Nanobody substitutions at the surface of the acetyltransferase YjcF

The surface covered by the nanobody was a mostly helical patch of YjcF, a GNAT family acetyltransferase from Gammaproteobacteria, together with adjoining strand and loop residues. All structures were computed, so every effect on binding described here is a prediction and not a measurement.

Target sequence: MEISIGKSPELIEKAQAIRYQVFTVEQSIPNELDFDGLDIVAEHVLVKETNQAVATARLVINADGSSVMARVAVLEVYRGRGIAPLSLIS

Starting nanobody, numbered sequentially along its chain: EVQLQASGGGLVQAGGSLRLSCAASGRTPGIWATAWFRQAPGKEREFVTAIDIVDDTLSYTDSVKGRFTISRDNAKNTVYLEMNSLKPEDTAVYYCATTRTYPPGGGLDESDYDYWGQGTQVTVSS

In silico complex, binder last:
């Protein structure tokens, strides 16, 4: 299990793709409710297993120093849906 | 909606090189994967290469391995295809395609991709 945490553009983009799949495609949550403009200022967590994305979460630190973990999304690939990574095909 | 602009095609002699670009515009947060497909005259469109952005994996069809390289410039929302050691059999219209969602066919199937560019012609002469 590999865990990445940060604010890099690459992590933000991966987090957004995972959230779109989970919240919008699977749960029918409108995309504009997920994307609230805070991604650029937040810390993002990405969890991988065997070079496959499993989950993401977002941590926003408020002005008063408190923090909020939100946007927790878990891909069904962890449950053995048979998602083949692109690397196995090459 | 995602709109894709493929460019960089042209006429080149065998053994030559080209670089194709696939620029994405519109609201594009959350792109999962981008691929290149090609269609030669009289043939079905076929998979060439893909980059899975979420899993950081690259795929190539066997006939282009070692000659073609897919890459991405995250800052510009642009995917590139570097084509080296070009052969006449590489002659085709090259299409880029992208998806915002998990690709159930592993990124190799046309049905994995929701958004398609108009294509750019590559012609390799002997």
């Amino acid at each position: 299990m590999e865990i990445s945490i940060g604010k890099s553009p690459e992590l933000i983009e991966k987090a957004q793709a995972i959230r779109y799949q989970v919240f919008t495609v699977e749960q029918s949550i409108p995309n504009e409710l997920d994307f609230d403009g805070l991604d650029i200022v937040a810390e993002h967590v990405l969890v991988k297993e065997t070079n496959q994305a499993v989950a993401t979460a977002r941590l926003v630190i408020n002005a008063d120093g408190s923090s909020v973990m939100a946007r927790v999304a878990v891909l069904e690939v962890y449950r053995g849906r048979g998602i083949a990574p692109l690397s196995l095909i090459s | 909606e995602v709109q894709l602009q493929a460019s960089g095609g042209g006429l080149v002699q065998a053994g030559g090189s080209l670089r194709l670009s696939c620029a994405a515009s519109g609201r594009t947060p959350g792109i999962w994967a981008t691929a290149w497909f090609r269609q030669a005259p009289g043939k079905e469109r076929e998979f060439v290469t893909a980059i899975d952005i979420v899993d950081d994996t690259l795929s190539y069809t066997d006939s282009v391995k070692g000659r073609f390289t897919i890459s991405r410039d995250n800052a510009k929302n642009t995917v590139y295809l570097e084509m080296n050691s070009l052969k006449p059999e590489d002659t085709a219209v090259y299409y880029c395609a992208t998806t915002r969602t998990y690709p159930p066919g592993g990124g190799l199937d046309e049905s994995d991709y929701d958004y398609w560019g108009q294509g750019t012609q590559v012609t390799v002469s002997s």

In the starting model, the binder's CDR1 placed P29 against target F35, and W32 against target A17, I18, Q21 and L75. In CDR2, V54 touched target I18, D55 met target Q52 and A53, and D56 formed salt bridges with target K14 and K48. Framework R72 paired with target E13. CDR3 residues R100, T101 and Y102 covered target Y20, Q21, V25 and N31. This nanobody served as the first working design.

Round 1. The CDR2 substitution D55S was predicted to weaken binding. Aspartate had rested against target Q52 and hydrogen-bonded to the backbone of target A53. Serine kept the Q52 contact but lost the hydrogen bond, probably because its shorter side chain could not reach the strand.

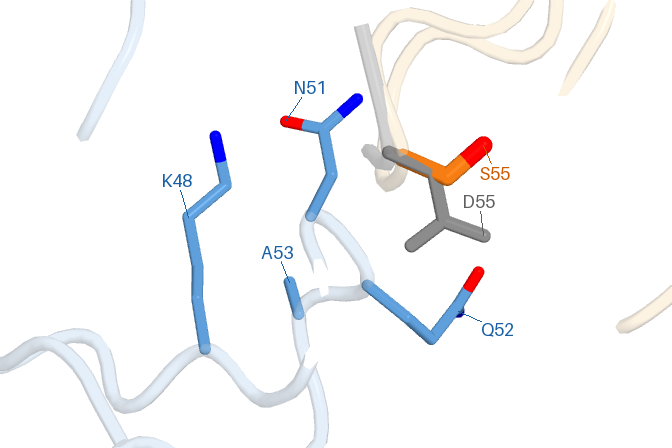
D55S beside target K48, N51, Q52 and A53, with the old side chain gray, the new one orange and target residues blue. Here and below, any dashes link polar atoms that lie close in one sampled model; the text counts only contacts that most of the models share.

Round 2. With R100K in CDR3, predicted affinity fell sharply. Arginine had lain against target Y20 and hydrogen-bonded to target N31, whereas the lysine variant could not be placed reliably. Lysine preserves the charge but lacks the flat guanidinium group, which may have mattered in the loop as it then stood.

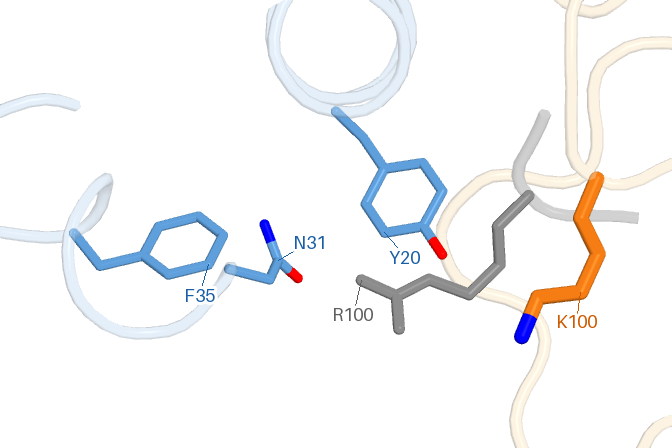
R100K near target Y20, N31 and F35.

Round 3. D52Y in CDR2 left predicted affinity about the same and was not kept. Neither side chain made lasting contact with the target. Elsewhere, binder V54 gained contact with target K14, while binder P29 and W32 parted from target F35 and Q21, respectively, changes that may have offset one another.

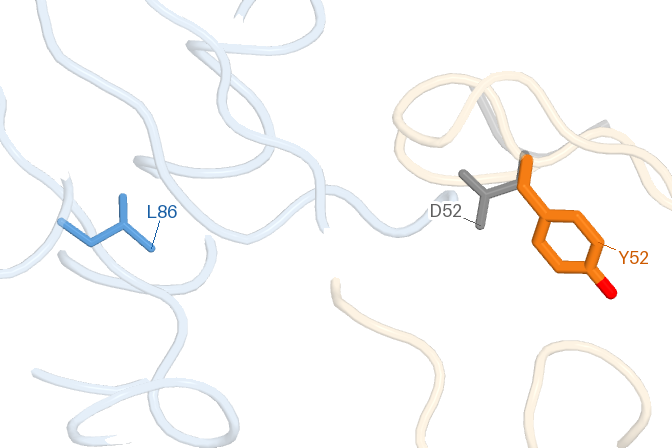
D52Y shown with target L86.

Round 4. T57P in CDR2 produced a large predicted loss. Threonine had only grazed target N51, so its contacts did not explain why the variant lacked a dependable binding position. Proline restricts the backbone and removes its amide hydrogen, and may have distorted the segment carrying binder D55 and D56.

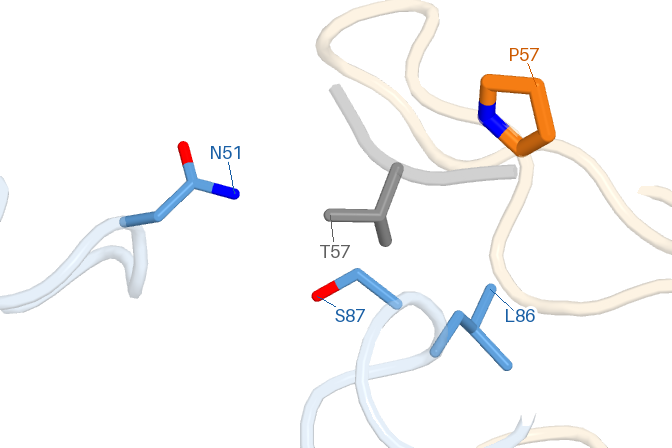
T57P overlaid on the working design's pose, with target N51, L86 and S87.

Round 5. G106M in CDR3 was predicted to weaken binding greatly. Glycine had made no persistent target contact, and the variant's placement was uncertain, leaving no explanation in the contacts. The loop may have needed glycine's flexibility or lacked room for methionine.

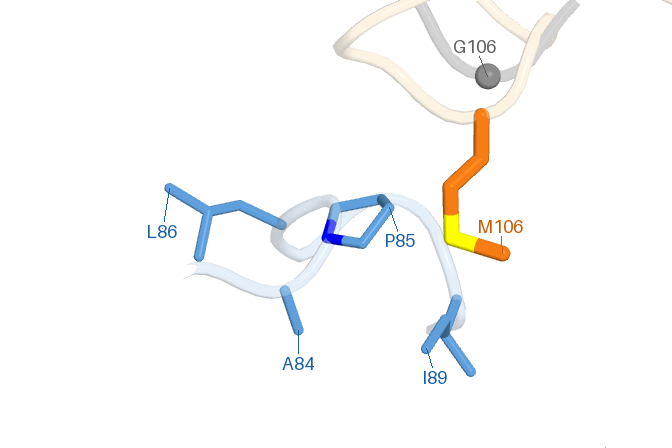
G106M shown with target A84, P85, L86 and I89.

Round 6. After D55T in CDR2, predicted affinity fell. No reliable arrangement replaced the one in which aspartate met target Q52 and the A53 backbone. Threonine, like serine, holds its hydroxyl close to the main chain and plausibly fell short of the target strand.

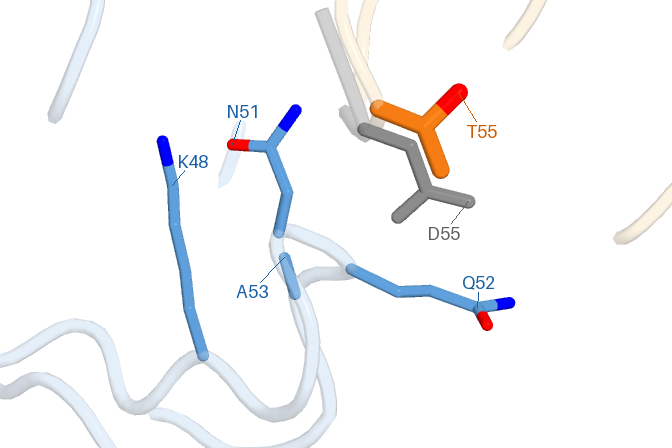
D55T beside target K48, N51, Q52 and A53.

Round 7. D55N in CDR2 was predicted to strengthen binding and entered the working design. Asparagine preserved both the packing against target Q52 and the hydrogen bond to the A53 backbone, and added a hydrogen bond to Q52. Its amide has about the reach of aspartate but can donate as well as accept hydrogen bonds, which appeared to suit this polar site.

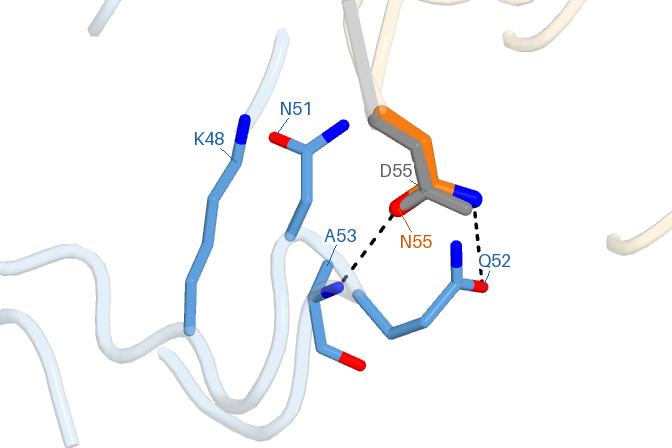
D55N beside target K48, N51, Q52 and A53.

Round 8. V54E in CDR2 and T101Y in CDR3 together gave a large predicted loss. Valine had touched target I18, and threonine target Y20 and V25, but the variant had no well-defined position. A charge beside nonpolar I18 or a bulky ring beside Y20 could have been responsible, and the two effects were not separated.

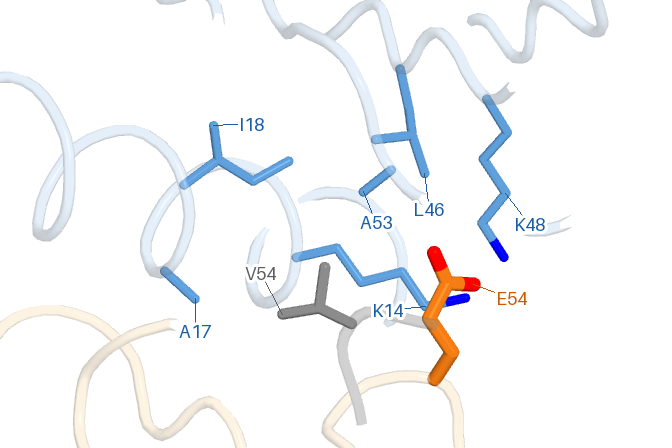
V54E overlaid on the working design's pose, with target K14, A17, I18 and K48.

Round 9. When D56A in CDR2 was combined with T101I in CDR3, predicted affinity fell steeply. The complex could not be modeled with confidence. Alanine cannot form the salt bridges that aspartate had made with target K14 and K48, a likely cost, although isoleucine may also have fitted poorly against target Y20 and V25.

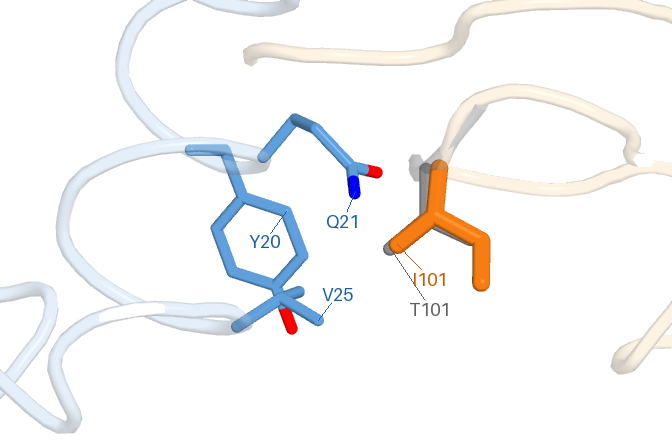
T101I near target Y20, Q21 and V25.

Round 10. N55H in CDR2 brought a predicted loss. Histidine lay against target Q52 and A53 and retained the bond to the A53 backbone, while binder I53 gained contact with target E13. Asparagine's hydrogen bond to Q52 disappeared, however, and the added packing apparently did not make up for the amide's polar fit.

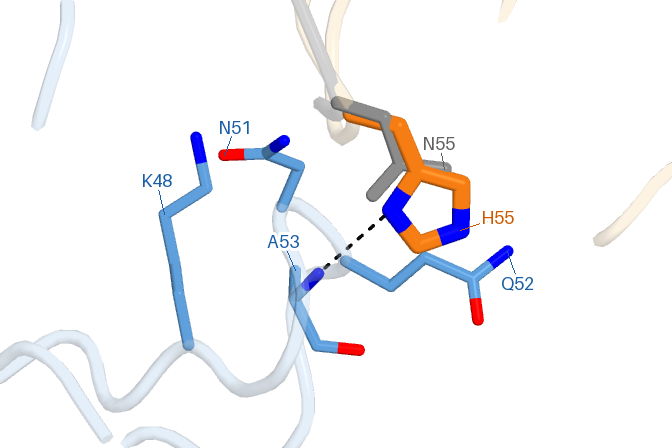
N55H beside target K48, N51, Q52 and A53.

Round 11. N55L in CDR2 was predicted to weaken binding severely. The variant found no convincing position on the target. Leucine is close to asparagine in size, but its side chain cannot hydrogen-bond to target Q52 or A53, which suggested that filling the space was not enough.

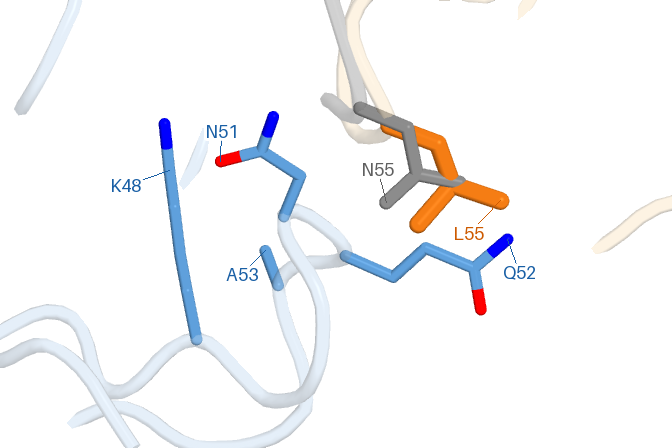
N55L beside target K48, N51, Q52 and A53.

Round 12. With R100K and T101M together in CDR3, predicted affinity rose, and both were carried forward. Lysine stayed against target Y20 but lost arginine's hydrogen bond to target N31. Methionine kept threonine's contact with target V25 but not with Y20, and binder R27 gained a salt bridge to target E32. R100K alone had been strongly unfavorable in round 2, so its effect seemed to depend on context, which now included M101 and N55. The local contacts did not explain the gain.

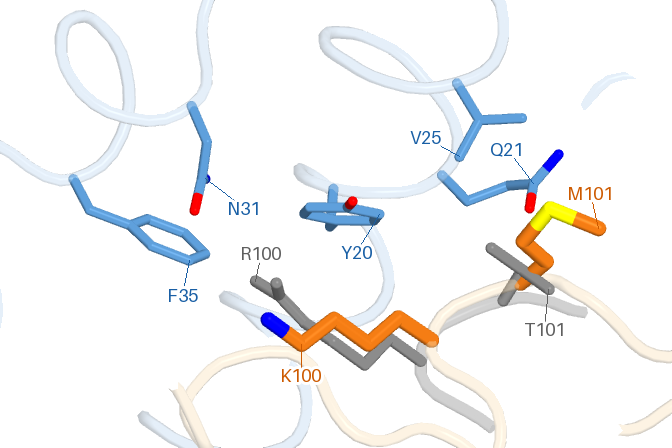
R100K and T101M near target Y20, Q21, V25, N31 and F35.

Round 13. G30W in CDR1 yielded a predicted gain and joined the working design. Glycine had only brushed target Q16, A17 and F35, whereas tryptophan packed against these residues and also E13 and Y20. Its broad ring probably filled space left open along the helix. Backbone hydrogen bonds appeared between binder I31 and target E13 and between binder N55 and target K48, and binder M101 reached Y20. In exchange, the binder lost the R27 salt bridge to target E32, the P29 contact with F35 and the K100 contact with Y20.

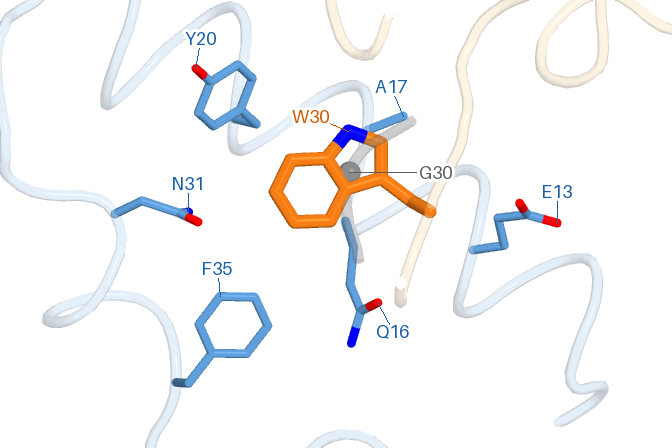
G30W near target E13, Q16, A17, Y20, N31 and F35.

Round 14. P29K in CDR1 with D56E in CDR2 was predicted to weaken binding markedly. Glutamate maintained the salt bridges to target K14 and K48 and also rested against K14, while lysine lost proline's light touch on target E13 and Q16. Binder W30 and I31 both disengaged from E13, and binder M101 left target Y20. Removing proline may have loosened CDR1, but a cost from the longer acid could not be excluded.

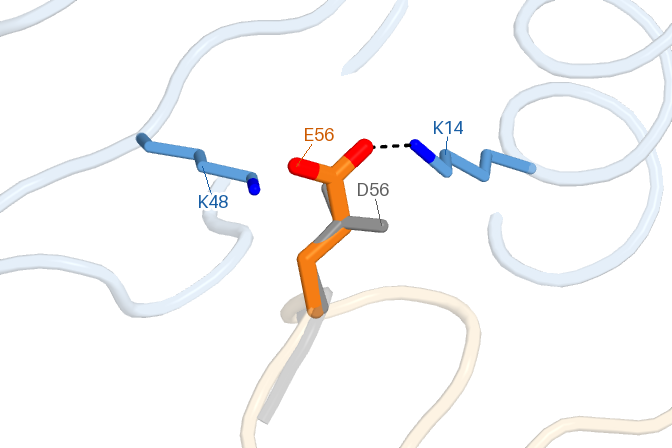
D56E near target K14 and K48.

Round 15. Pairing P29R in CDR1 with Y102F in CDR3 led to a large predicted loss. Arginine made no stable target contact. Phenylalanine retained tyrosine's packing and backbone hydrogen bond with target Q21 and also reached target L75. Binder W30 and K100 gained contacts with target N31 and Y20, respectively, but the W30, I31 and M101 contacts lost in round 14 vanished again. That shared pattern pointed to a structural role for P29, although neither round isolated it.

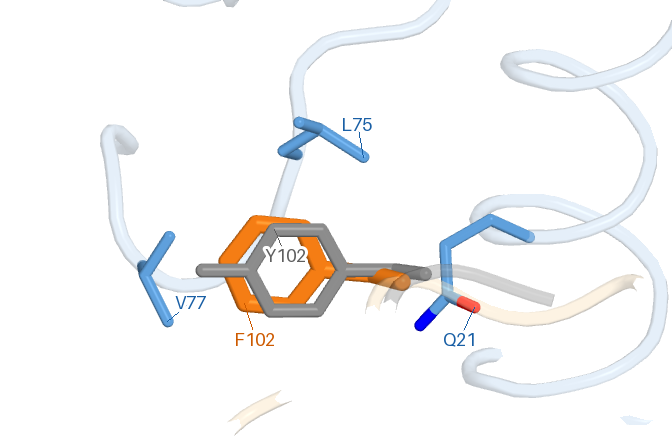
Y102F near target Q21, L75 and V77.

Round 16. M101S in CDR3 made no appreciable difference to predicted affinity, and methionine remained in the working design. Serine held the contact with target Y20 but gave up target V25. Methionine's reach to V25 therefore seemed dispensable at this stage.

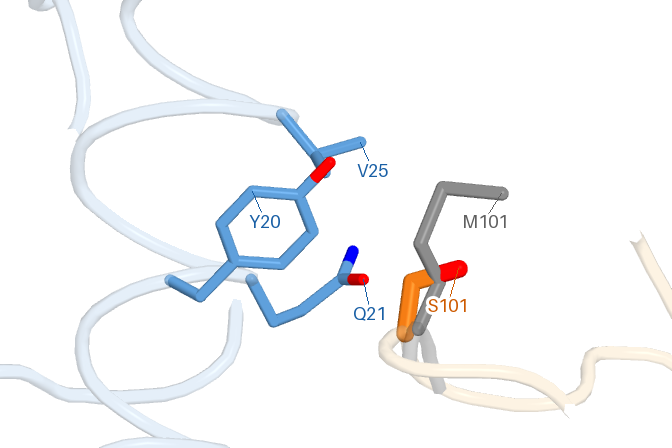
M101S near target Y20, Q21 and V25.

Round 17. After W30K in CDR1 and V54Q in CDR2, predicted affinity fell far below that of the working design. No trustworthy bound arrangement emerged. Lysine removed the ring that had spanned the target helix and F35, while glutamine put a polar group where valine had met target I18. Either change could have undermined the nonpolar packing.

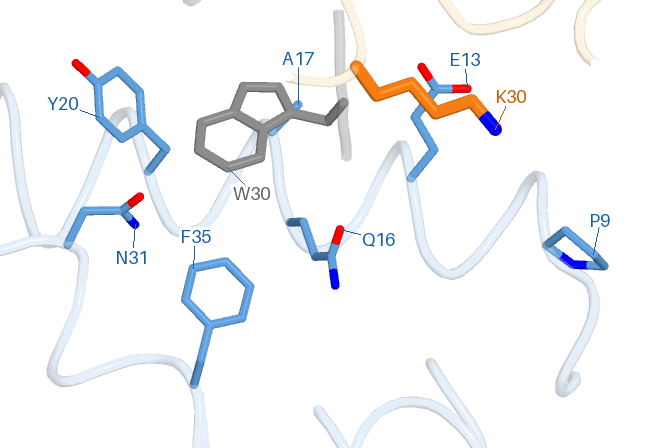
W30K overlaid on the working design's pose, with target E13, Q16, A17, Y20 and F35.

Round 18. W32Y in CDR1 was predicted to weaken binding substantially. Tryptophan had nestled among target A17, I18, Q21 and L75, but tyrosine only skimmed A17 and L75, and the nanobody shifted on the target. The smaller, hydroxyl-bearing ring apparently could not fill this largely nonpolar site.

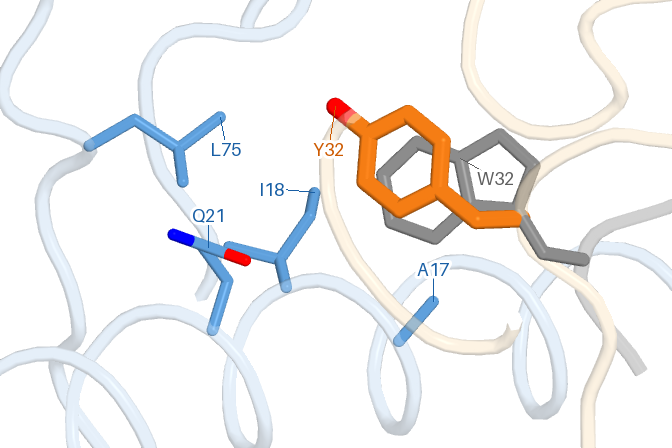
W32Y near target A17, I18, Q21 and L75.

The best design overall was the one reached in round 13, carrying G30W, D55N, R100K and T101M. It was predicted to bind far more strongly than the starting nanobody, and its interface was modeled with confidence.

Final sequence: EVQLQASGGGLVQAGGSLRLSCAASGRTPWIWATAWFRQAPGKEREFVTAIDIVNDTLSYTDSVKGRFTISRDNAKNTVYLEMNSLKPEDTAVYYCATTKMYPPGGGLDESDYDYWGQGTQVTVSS

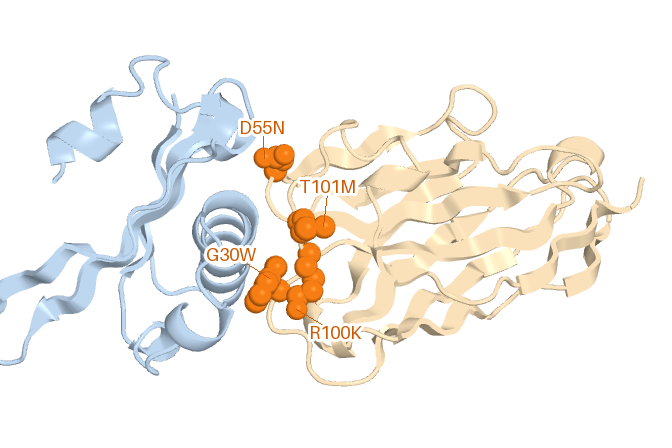
The whole final complex, with the target pale blue, the binder pale orange and side chains that differ from the start as orange spheres.

Against this target, the predictions favored large aromatic side chains in CDR1, with W30 covering target E13, Q16, A17, Y20 and F35, and W32 seated among target A17, I18, Q21 and L75. At binder position 55 they favored asparagine, a compact amide able to reach the target A53 backbone, over aspartate, serine, threonine, histidine or leucine. In the final model it also made a backbone hydrogen bond with target K48 and rested against Q52, though its earlier hydrogen bond to Q52 was no longer evident.

Around these positions, the favored design retained nonpolar V54 on target I18, acidic D56 by target K14 and K48, basic R72 by target E13, and Y102 on target Q21, none of which was varied alone. Binder position 101 accepted methionine or serine beside target Y20, and lysine at 100 was favored only when introduced with M101. The predictions argued against shrinking W32 to tyrosine, placing proline at 57 or replacing G106 with methionine. Less certainly, because the substitutions came in pairs, they also disfavored replacing P29, making position 54 polar, removing the charge at 56, or putting tyrosine or isoleucine at 101.